User: The target is an acyl carrier protein from Actinomycetes: MIDEVERWILSAHPEIETLDPDVDLIEQRLIDSLRFVQFIVLLEKLCGSPIDVATLDIDSVRTLSAIQRTYFA

The starting nanobody, numbered sequentially, is: QVQLVQSGGGLVQAGGSLRLSCAASVRLSGIILMGWYRQAPGKQRELVADITSSGSIHYADSGKGRFTISRDNAKNTVYLQMNRLKPEDTAVYYCHALASYGTVEVAWGQGTQVTVSS

The two are predicted to dock like this:
Amino acid sequence: MIDEVERWILSAHPEIETLDPDVDLIEQRLIDSLRFVQFIVLLEKLCGSPIDVATLDIDSVRTLSAIQRTYFA
Amino acid sequence: QVQLVQSGGGLVQAGGSLRLSCAASVRLSGIILMGWYRQAPGKQRELVADITSSGSIHYADSGKGRFTISRDNAKNTVYLQMNRLKPEDTAVYYCHALASYGTVEVAWGQGTQVTVSS
Repeated sequence: MIDEVERWILSAHPEIETLDPDVDLIEQRLIDSLRFVQFIVLLEKLCGSPIDVATLDIDSVRTLSAIQRTYFA
Repeated sequence: QVQLVQSGGGLVQAGGSLRLSCAASVRLSGIILMGWYRQAPGKQRELVADITSSGSIHYADSGKGRFTISRDNAKNTVYLQMNRLKPEDTAVYYCHALASYGTVEVAWGQGTQVTVSS
């Protein structure tokens, strides 16, 4: 599942083959304002549960490691 | 909910300058990423410049060396200084923010027209 998240992020960044699991996806502009909502929808689809943005801790989605711990552990 | 209010667009001759402003309804300390996109007729919305809460700044190639993004935390405002404007810079400019104030949200400003005449 985390490999699908990585592939989706990199679909807009063809020069990058893999991501360091601890890279900050927002600071590096790997996820931006245009793609953020689609990104949350992808996480919901893959984990099989809704993600409530009203309680979302943004640090839970900043890195592939955090995403894996939060949604795919 | 975060609201973004834009000002500063208009009509200017090529080689001229404009400053765009975007005021947030919340303190900038809760805004993770803020800046501008633009959209010319018949084109997709494209990044111009943005700044993160840590102060990291990114410019798209189209405005690099001519545009400067800055922020004034006391006024909850981000500025885009646009110098040496070209007709190709003609577009609607949209302020955006990714914010976390109890809710994670993406906010967009109303858009401001910039027109650069030759």

Reply: Every structure and binding effect here is a computational prediction, not a measurement.

User: The nanobody's Asp50, in CDR2, makes a salt bridge and a backbone hydrogen bond with target Arg29. Is predicted binding gained or reduced with Asp50 to Asn?

Reply: Greatly reduced, and no reliable pose emerges. Asn is similar in size but neutral, so the charge pairing probably anchors the complex.

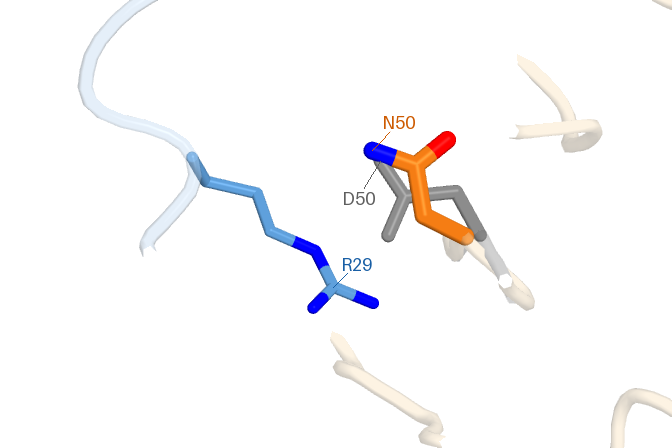
Asp50 to Asn overlaid on the earlier pose near Arg29, with the old side chain gray, the new orange and target residues blue. These views use one predicted model apiece and draw its polar contacts as dashes; some don't hold up in repeat predictions, and the text doesn't count them.

User: Ile32, in CDR1, packs against target Ile26 and Ile58. In which direction does Ile32 to Leu push predicted binding?

Reply: Upward, making this the working design. Leu touches the same residues; its different branching may fit that hydrophobic surface better.

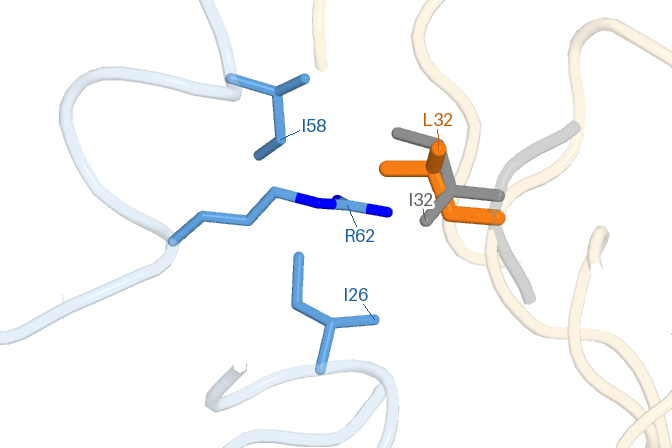
Ile32 to Leu near target Ile26, Ile58 and Arg62.

User: Neighboring Leu33 rests on target Asp32. Does Leu33 to Thr hurt or help in the model?

Reply: It hurts. Thr only grazes target Ile26 and Ser33, probably too short to fill the space. New contacts, from Ser53 to target Glu27 and His58 to target Arg29, don't compensate.

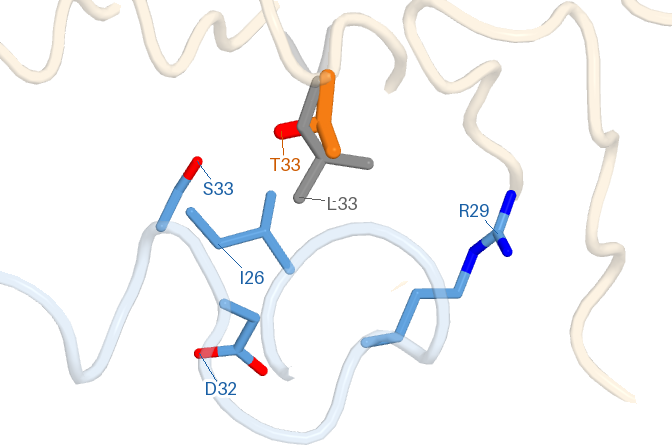
Leu33 to Thr near target Ile26, Asp32 and Ser33.

User: Ser100, in CDR3, lies against target Ile58. With Leu32 to Asn, Leu33 to Ile and Ser100 to Arg, is predicted binding worse than the working design's?

Reply: Yes, far worse, with no dependable pose. Polar Asn may suit the hydrophobic patch poorly, but the mutations can't be separated.

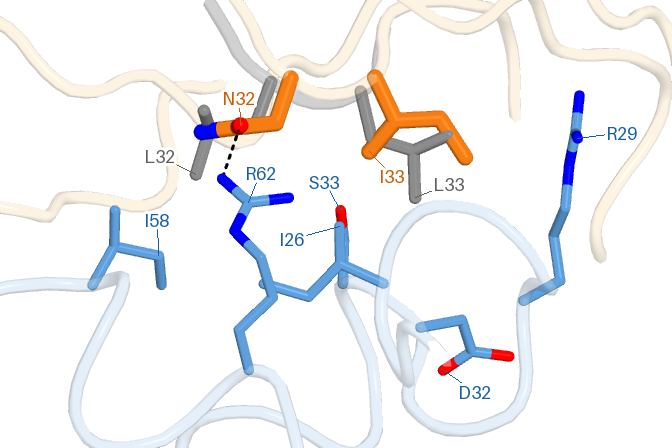
Leu32 to Asn and Leu33 to Ile near target Ile26, Asp32 and Ile58.

User: Ala97, in CDR3, just brushes target Ser33. Judge Ala97 to Val: does computed binding drop?

Reply: Yes, steeply. Val also just brushes that serine, but Asp50 loses its backbone hydrogen bond to target Arg29. The added bulk may shift the binding loops.

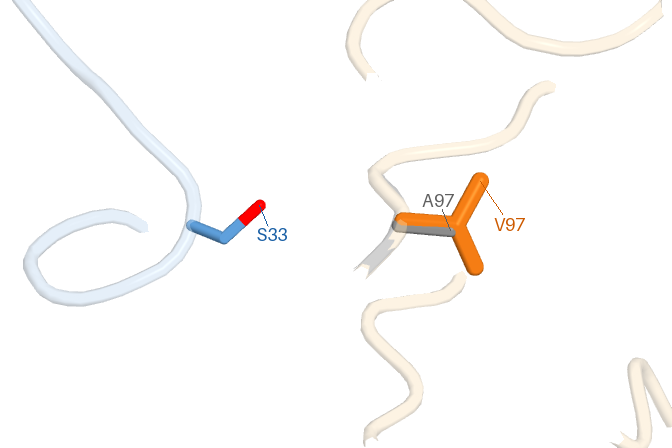
Ala97 to Val near target Ser33.

User: Ser53, in CDR2, grazes target Glu27. Does the Ser53 to Gly mutant lose predicted affinity?

Reply: No, it's roughly preserved. Gly makes equally marginal contact, suggesting the hydroxyl contributes little. The working design keeps Ser.

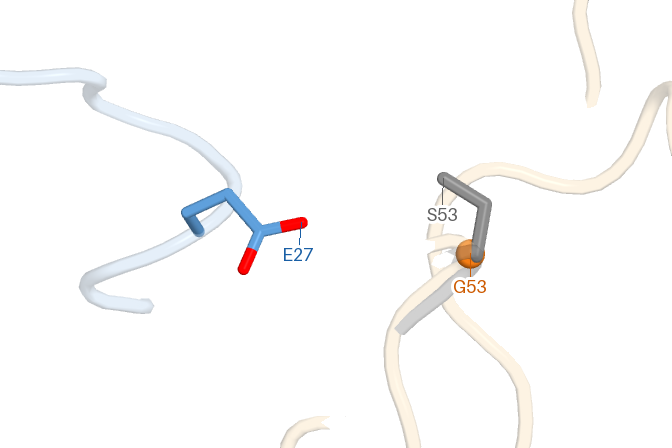
Ser53 to Gly near target Glu27.

User: Returning to Leu33, against target Asp32, is modelled binding gained or reduced with Leu33 to Arg?

Reply: Reduced. Arg hydrogen-bonds to target Ser33 and the backbone of Ile26 and Ile31, and packs on Arg29. Other packing appears too, but the nanobody's Val106 and Trp108 leave target Ser33. Burying a charge may cost more than those bonds return.

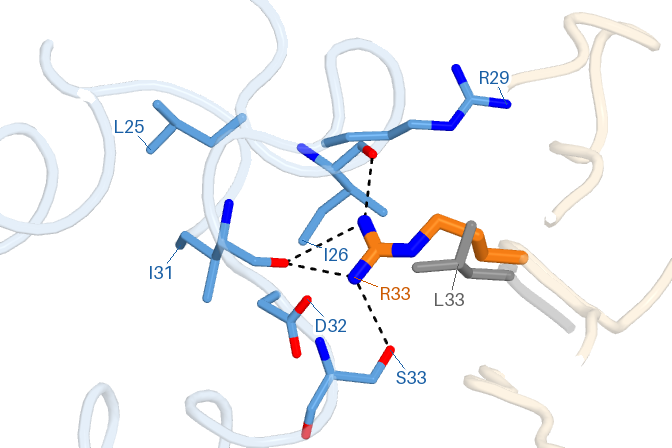
Leu33 to Arg near target Ile26, Arg29, Ile31 and Ser33.

User: In CDR3, Gly102 skims target Ala54, and Val106 contacts target Ser33 and Phe36. Which way do Leu32 to Tyr, Gly102 to Arg and Val106 to Ile push predicted binding?

Reply: Sharply downward, leaving the pose uncertain. All three add bulk, so crowding is plausible, with no single culprit established.

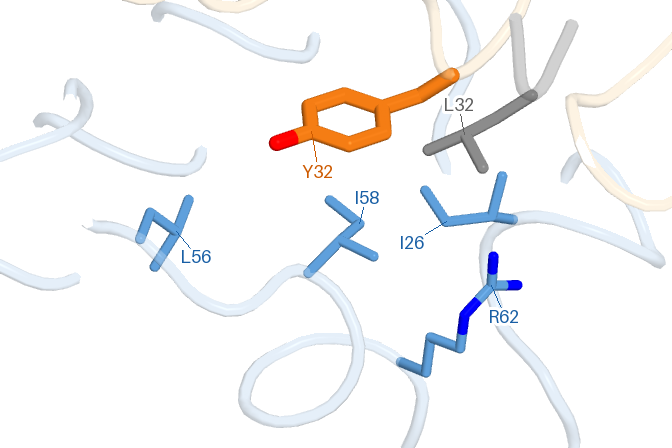
Leu32 to Tyr near target Ile26 and Ile58.

User: Ser56, in CDR2, hydrogen-bonds to target Arg29. Are Leu32 to Ile, Leu33 to Phe and Ser56 to Tyr together expected to hurt or help?

Reply: They hurt badly, and the model finds no convincing pose. The mutant undoes the favorable Leu32, and its two new rings may crowd target Arg29.

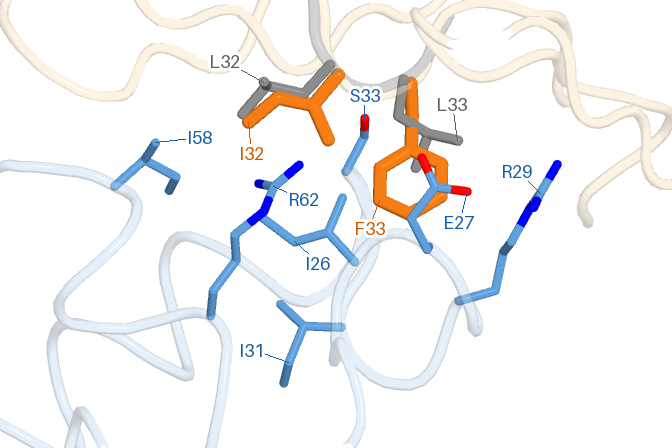
Leu32 to Ile and Leu33 to Phe overlaid on the earlier pose near target Ile26, Arg29 and Ile58.

User: Ile57, in CDR2, lightly touches target Arg29. Do Leu32 to Thr, Ile57 to Met and Ser100 to Gly make a worse predicted binder?

Reply: Yes, worse. Thr32 reaches only target Ile26, Gly100 hardly meets target Ile58, and Met57 stays peripheral. Asp50's backbone bond also goes. Thinner coverage of target Ile58 may contribute.

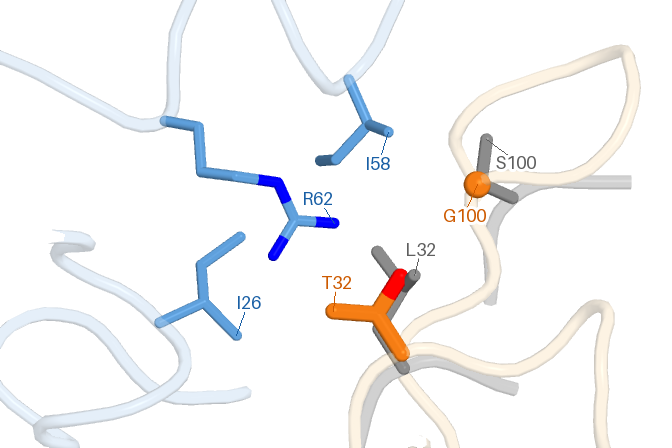
Leu32 to Thr and Ser100 to Gly near target Ile26 and Ile58.

User: Judge Leu33 to Phe alone, beside target Asp32: does computed binding drop?

Reply: Yes, it drops. Phe contacts target Ile26, Asp32 and Ser33, but Asp50 loses its backbone bond to target Arg29. The ring may be too wide here.

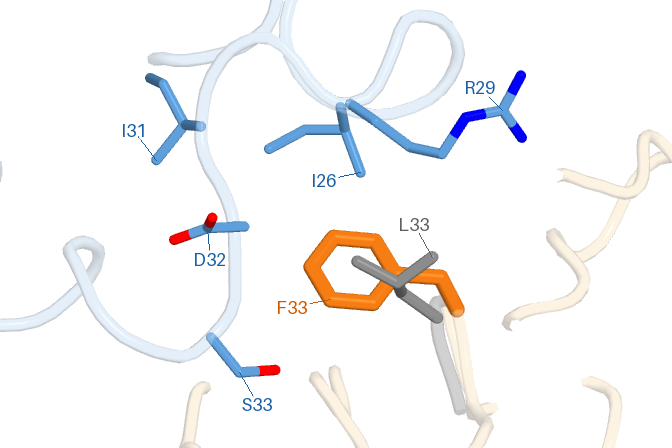
Leu33 to Phe near target Ile26, Asp32 and Ser33.

User: Thr52, in CDR2, packs and hydrogen-bonds with target Glu27; His96, in CDR3, does likewise with target Ser33. Is predicted affinity lost with Asp50 to Glu, Thr52 to His and His96 to Gln?

Reply: Yes, heavily, with no trustworthy pose. Keeping the negative charge isn't enough when three polar contacts change together; their geometry probably matters too.

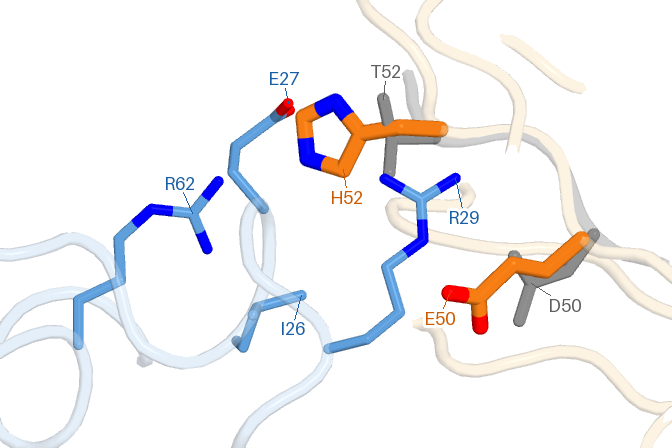
Asp50 to Glu and Thr52 to His overlaid on the earlier pose near target Glu27 and Arg29.

User: Leu98, in CDR3, sits against target Ile26 and Phe36. Is modelled binding gained or reduced with Leu32 to Ile, Leu33 to Phe and Leu98 to Tyr?

Reply: Greatly reduced, without a settled pose. Ile32 and Phe33 each already fare worse than Leu, so Tyr98's share is unknown.

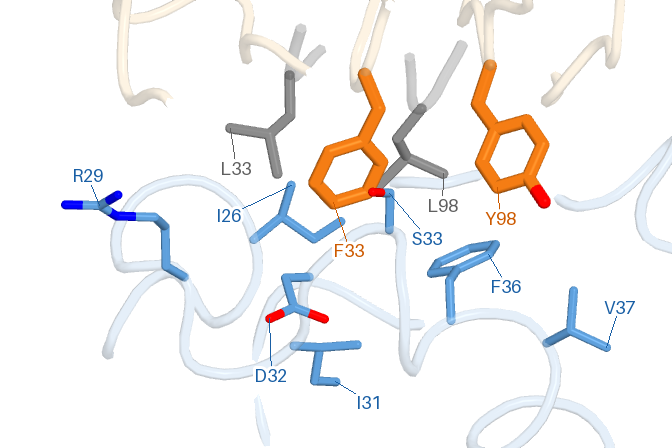
Leu33 to Phe and Leu98 to Tyr near target Ile26, Ser33 and Phe36.

User: Thr103, in CDR3, leans on target Ala54. In which direction does Thr103 to Gly push predicted binding?

Reply: Upward, so Gly103 joins the working design. It only skims the target loop from Val53 to Leu56, and Leu32 stops packing on target Ile26. Contacts don't explain the gain; glycine's flexibility may help CDR3 settle.

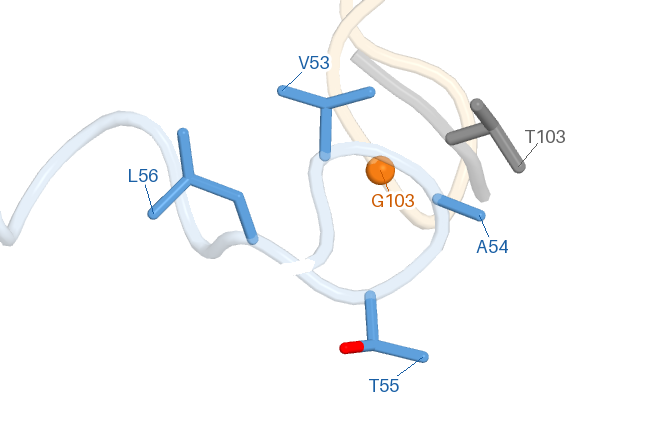
Thr103 to Gly along target Val53 to Leu56.

User: Leu32 now packs only on target Ile58. Do Leu32 to Phe, Leu33 to Ile and Gly103 to Tyr hurt or help in the model?

Reply: They hurt badly. Phe32 keeps that contact and Tyr103 meets target Ala54, but Ile33 only grazes target Ile26. Asp50 loses its backbone bond and Val106 leaves target Ser33, suggesting that the combination shifts the fit.

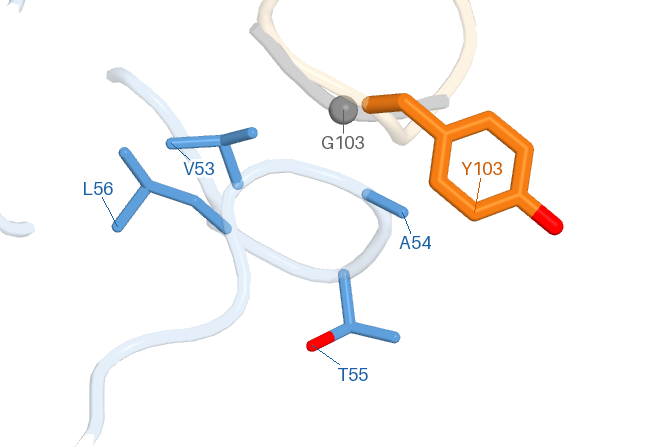
Gly103 to Tyr along target Val53 to Leu56.

User: Val106 packs on target Ser33 and Phe36. Is Val106 to Leu predicted to bind worse than the working design?

Reply: Yes, worse. Leu retains the serine contact but loses the phenylalanine. Valine's compact branching probably fits that ring better.

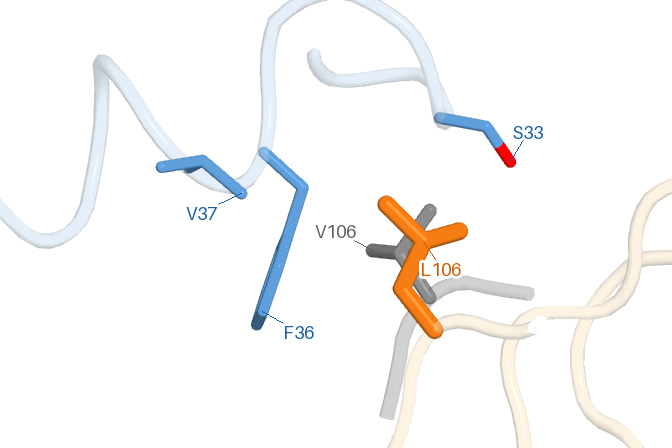
Val106 to Leu near target Ser33 and Phe36.

User: Gly30, in CDR1, has no consistent target contact. Judge Gly30 to Ser: does computed binding drop?

Reply: No, it holds about steady. Ser also stays clear of the target, which likely explains it. The working design keeps Gly.

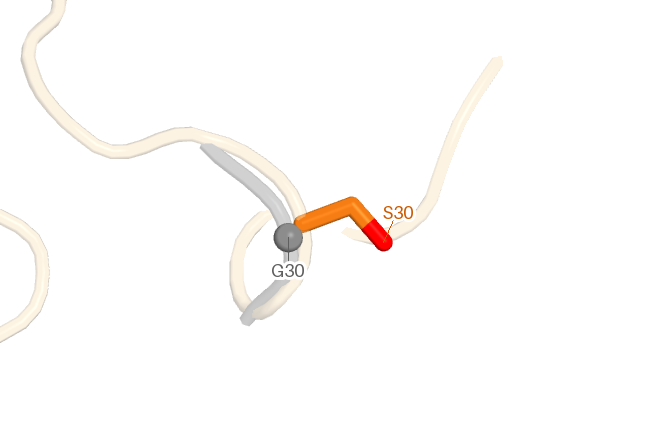
Gly30 to Ser, with no target residue close enough to draw.

User: His58, in CDR2, grazes target Arg29, while Thr52 holds target Glu27 and Ser100 touches target Ile58. Is predicted affinity lost with Thr52 to Ser, His58 to Lys and Ser100 to Asn?

Reply: No, it rises, and all three enter the working design. Ser52 keeps the hydrogen bond without the packing, Lys58 packs on target Arg29, and Asn100 adds a hydrogen bond to target Ile58's backbone. Leu33 also reaches target Ile26. These contacts may all help, but none is tested separately.

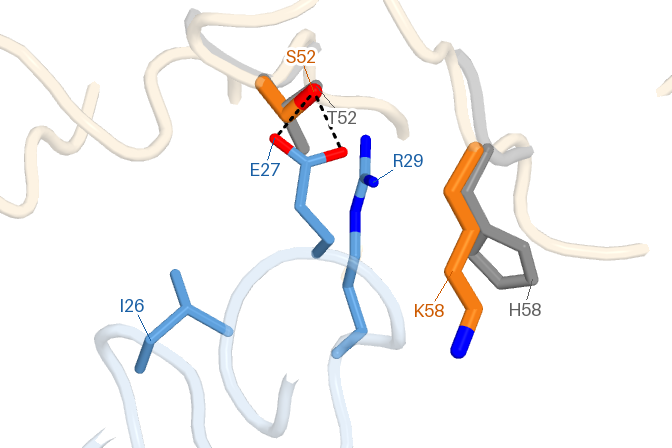
Thr52 to Ser and His58 to Lys near target Glu27 and Arg29.

User: Ser52 hydrogen-bonds to target Glu27. Is modelled binding gained or reduced with Ser52 to Gln?

Reply: Greatly reduced. Gln bonds to the backbone of target Ile26 and Glu27 and packs on Glu27 and Arg29. However, Leu33 loses target Ile26 and Asp50 loses its backbone bond, so the longer side chain probably displaces its neighbors.

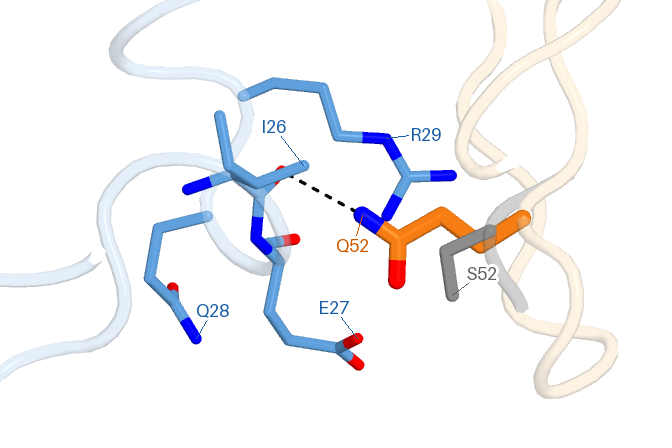
Ser52 to Gln near target Ile26, Glu27 and Arg29.

User: Which design comes out best?

Reply: The one carrying Ile32 to Leu, Thr52 to Ser, His58 to Lys, Ser100 to Asn and Thr103 to Gly. It has a confidently modelled interface and is predicted to bind far better than the start.

Its sequence is: QVQLVQSGGGLVQAGGSLRLSCAASVRLSGILLMGWYRQAPGKQRELVADISSSGSIKYADSGKGRFTISRDNAKNTVYLQMNRLKPEDTAVYYCHALANYGGVEVAWGQGTQVTVSS

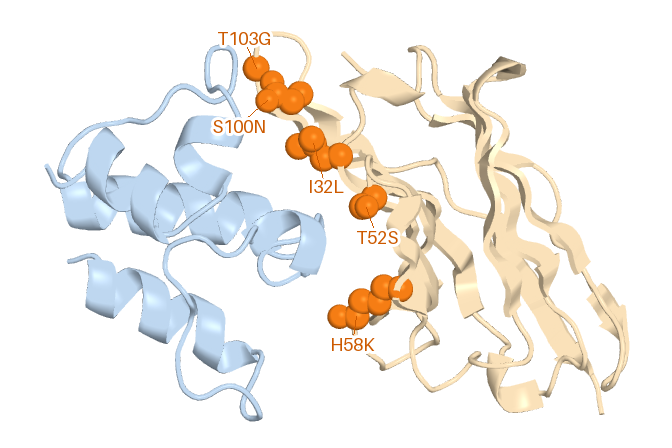
The final complex, with the target pale blue, the nanobody pale orange and mutated side chains as orange spheres.

User: What does this target want from a binder?

Reply: The predictions favor a compact polar grip from CDR2: negatively charged Asp50 and small Ser56 on target Arg29, and small hydroxyl side chains at 52 and 54 on target Glu27. Framework Tyr37 hydrogen-bonds to target Asp32, and His96 to target Ser33.

Beside this, they favor medium-sized aliphatic side chains. Leu32, Leu33, Leu98, Val104 and Val106 together cover target Ile26, Phe36, Leu56 and Ile58, while Trp108 rests on target Ser33 and Leu34. Gly is preferred at 103, and Val104 and Asn100 bond to the target's backbone. Lys58 and Asn100 are supported only in combination with Ser52.

The predictions argue against neutralizing Asp50, enlarging Ala97, lengthening residues 52 or 106, or replacing Leu33 with a short polar, charged or aromatic residue. Extra contacts alone are a poor guide: every mutant seen to lose Asp50's backbone bond to target Arg29 is predicted to bind worse.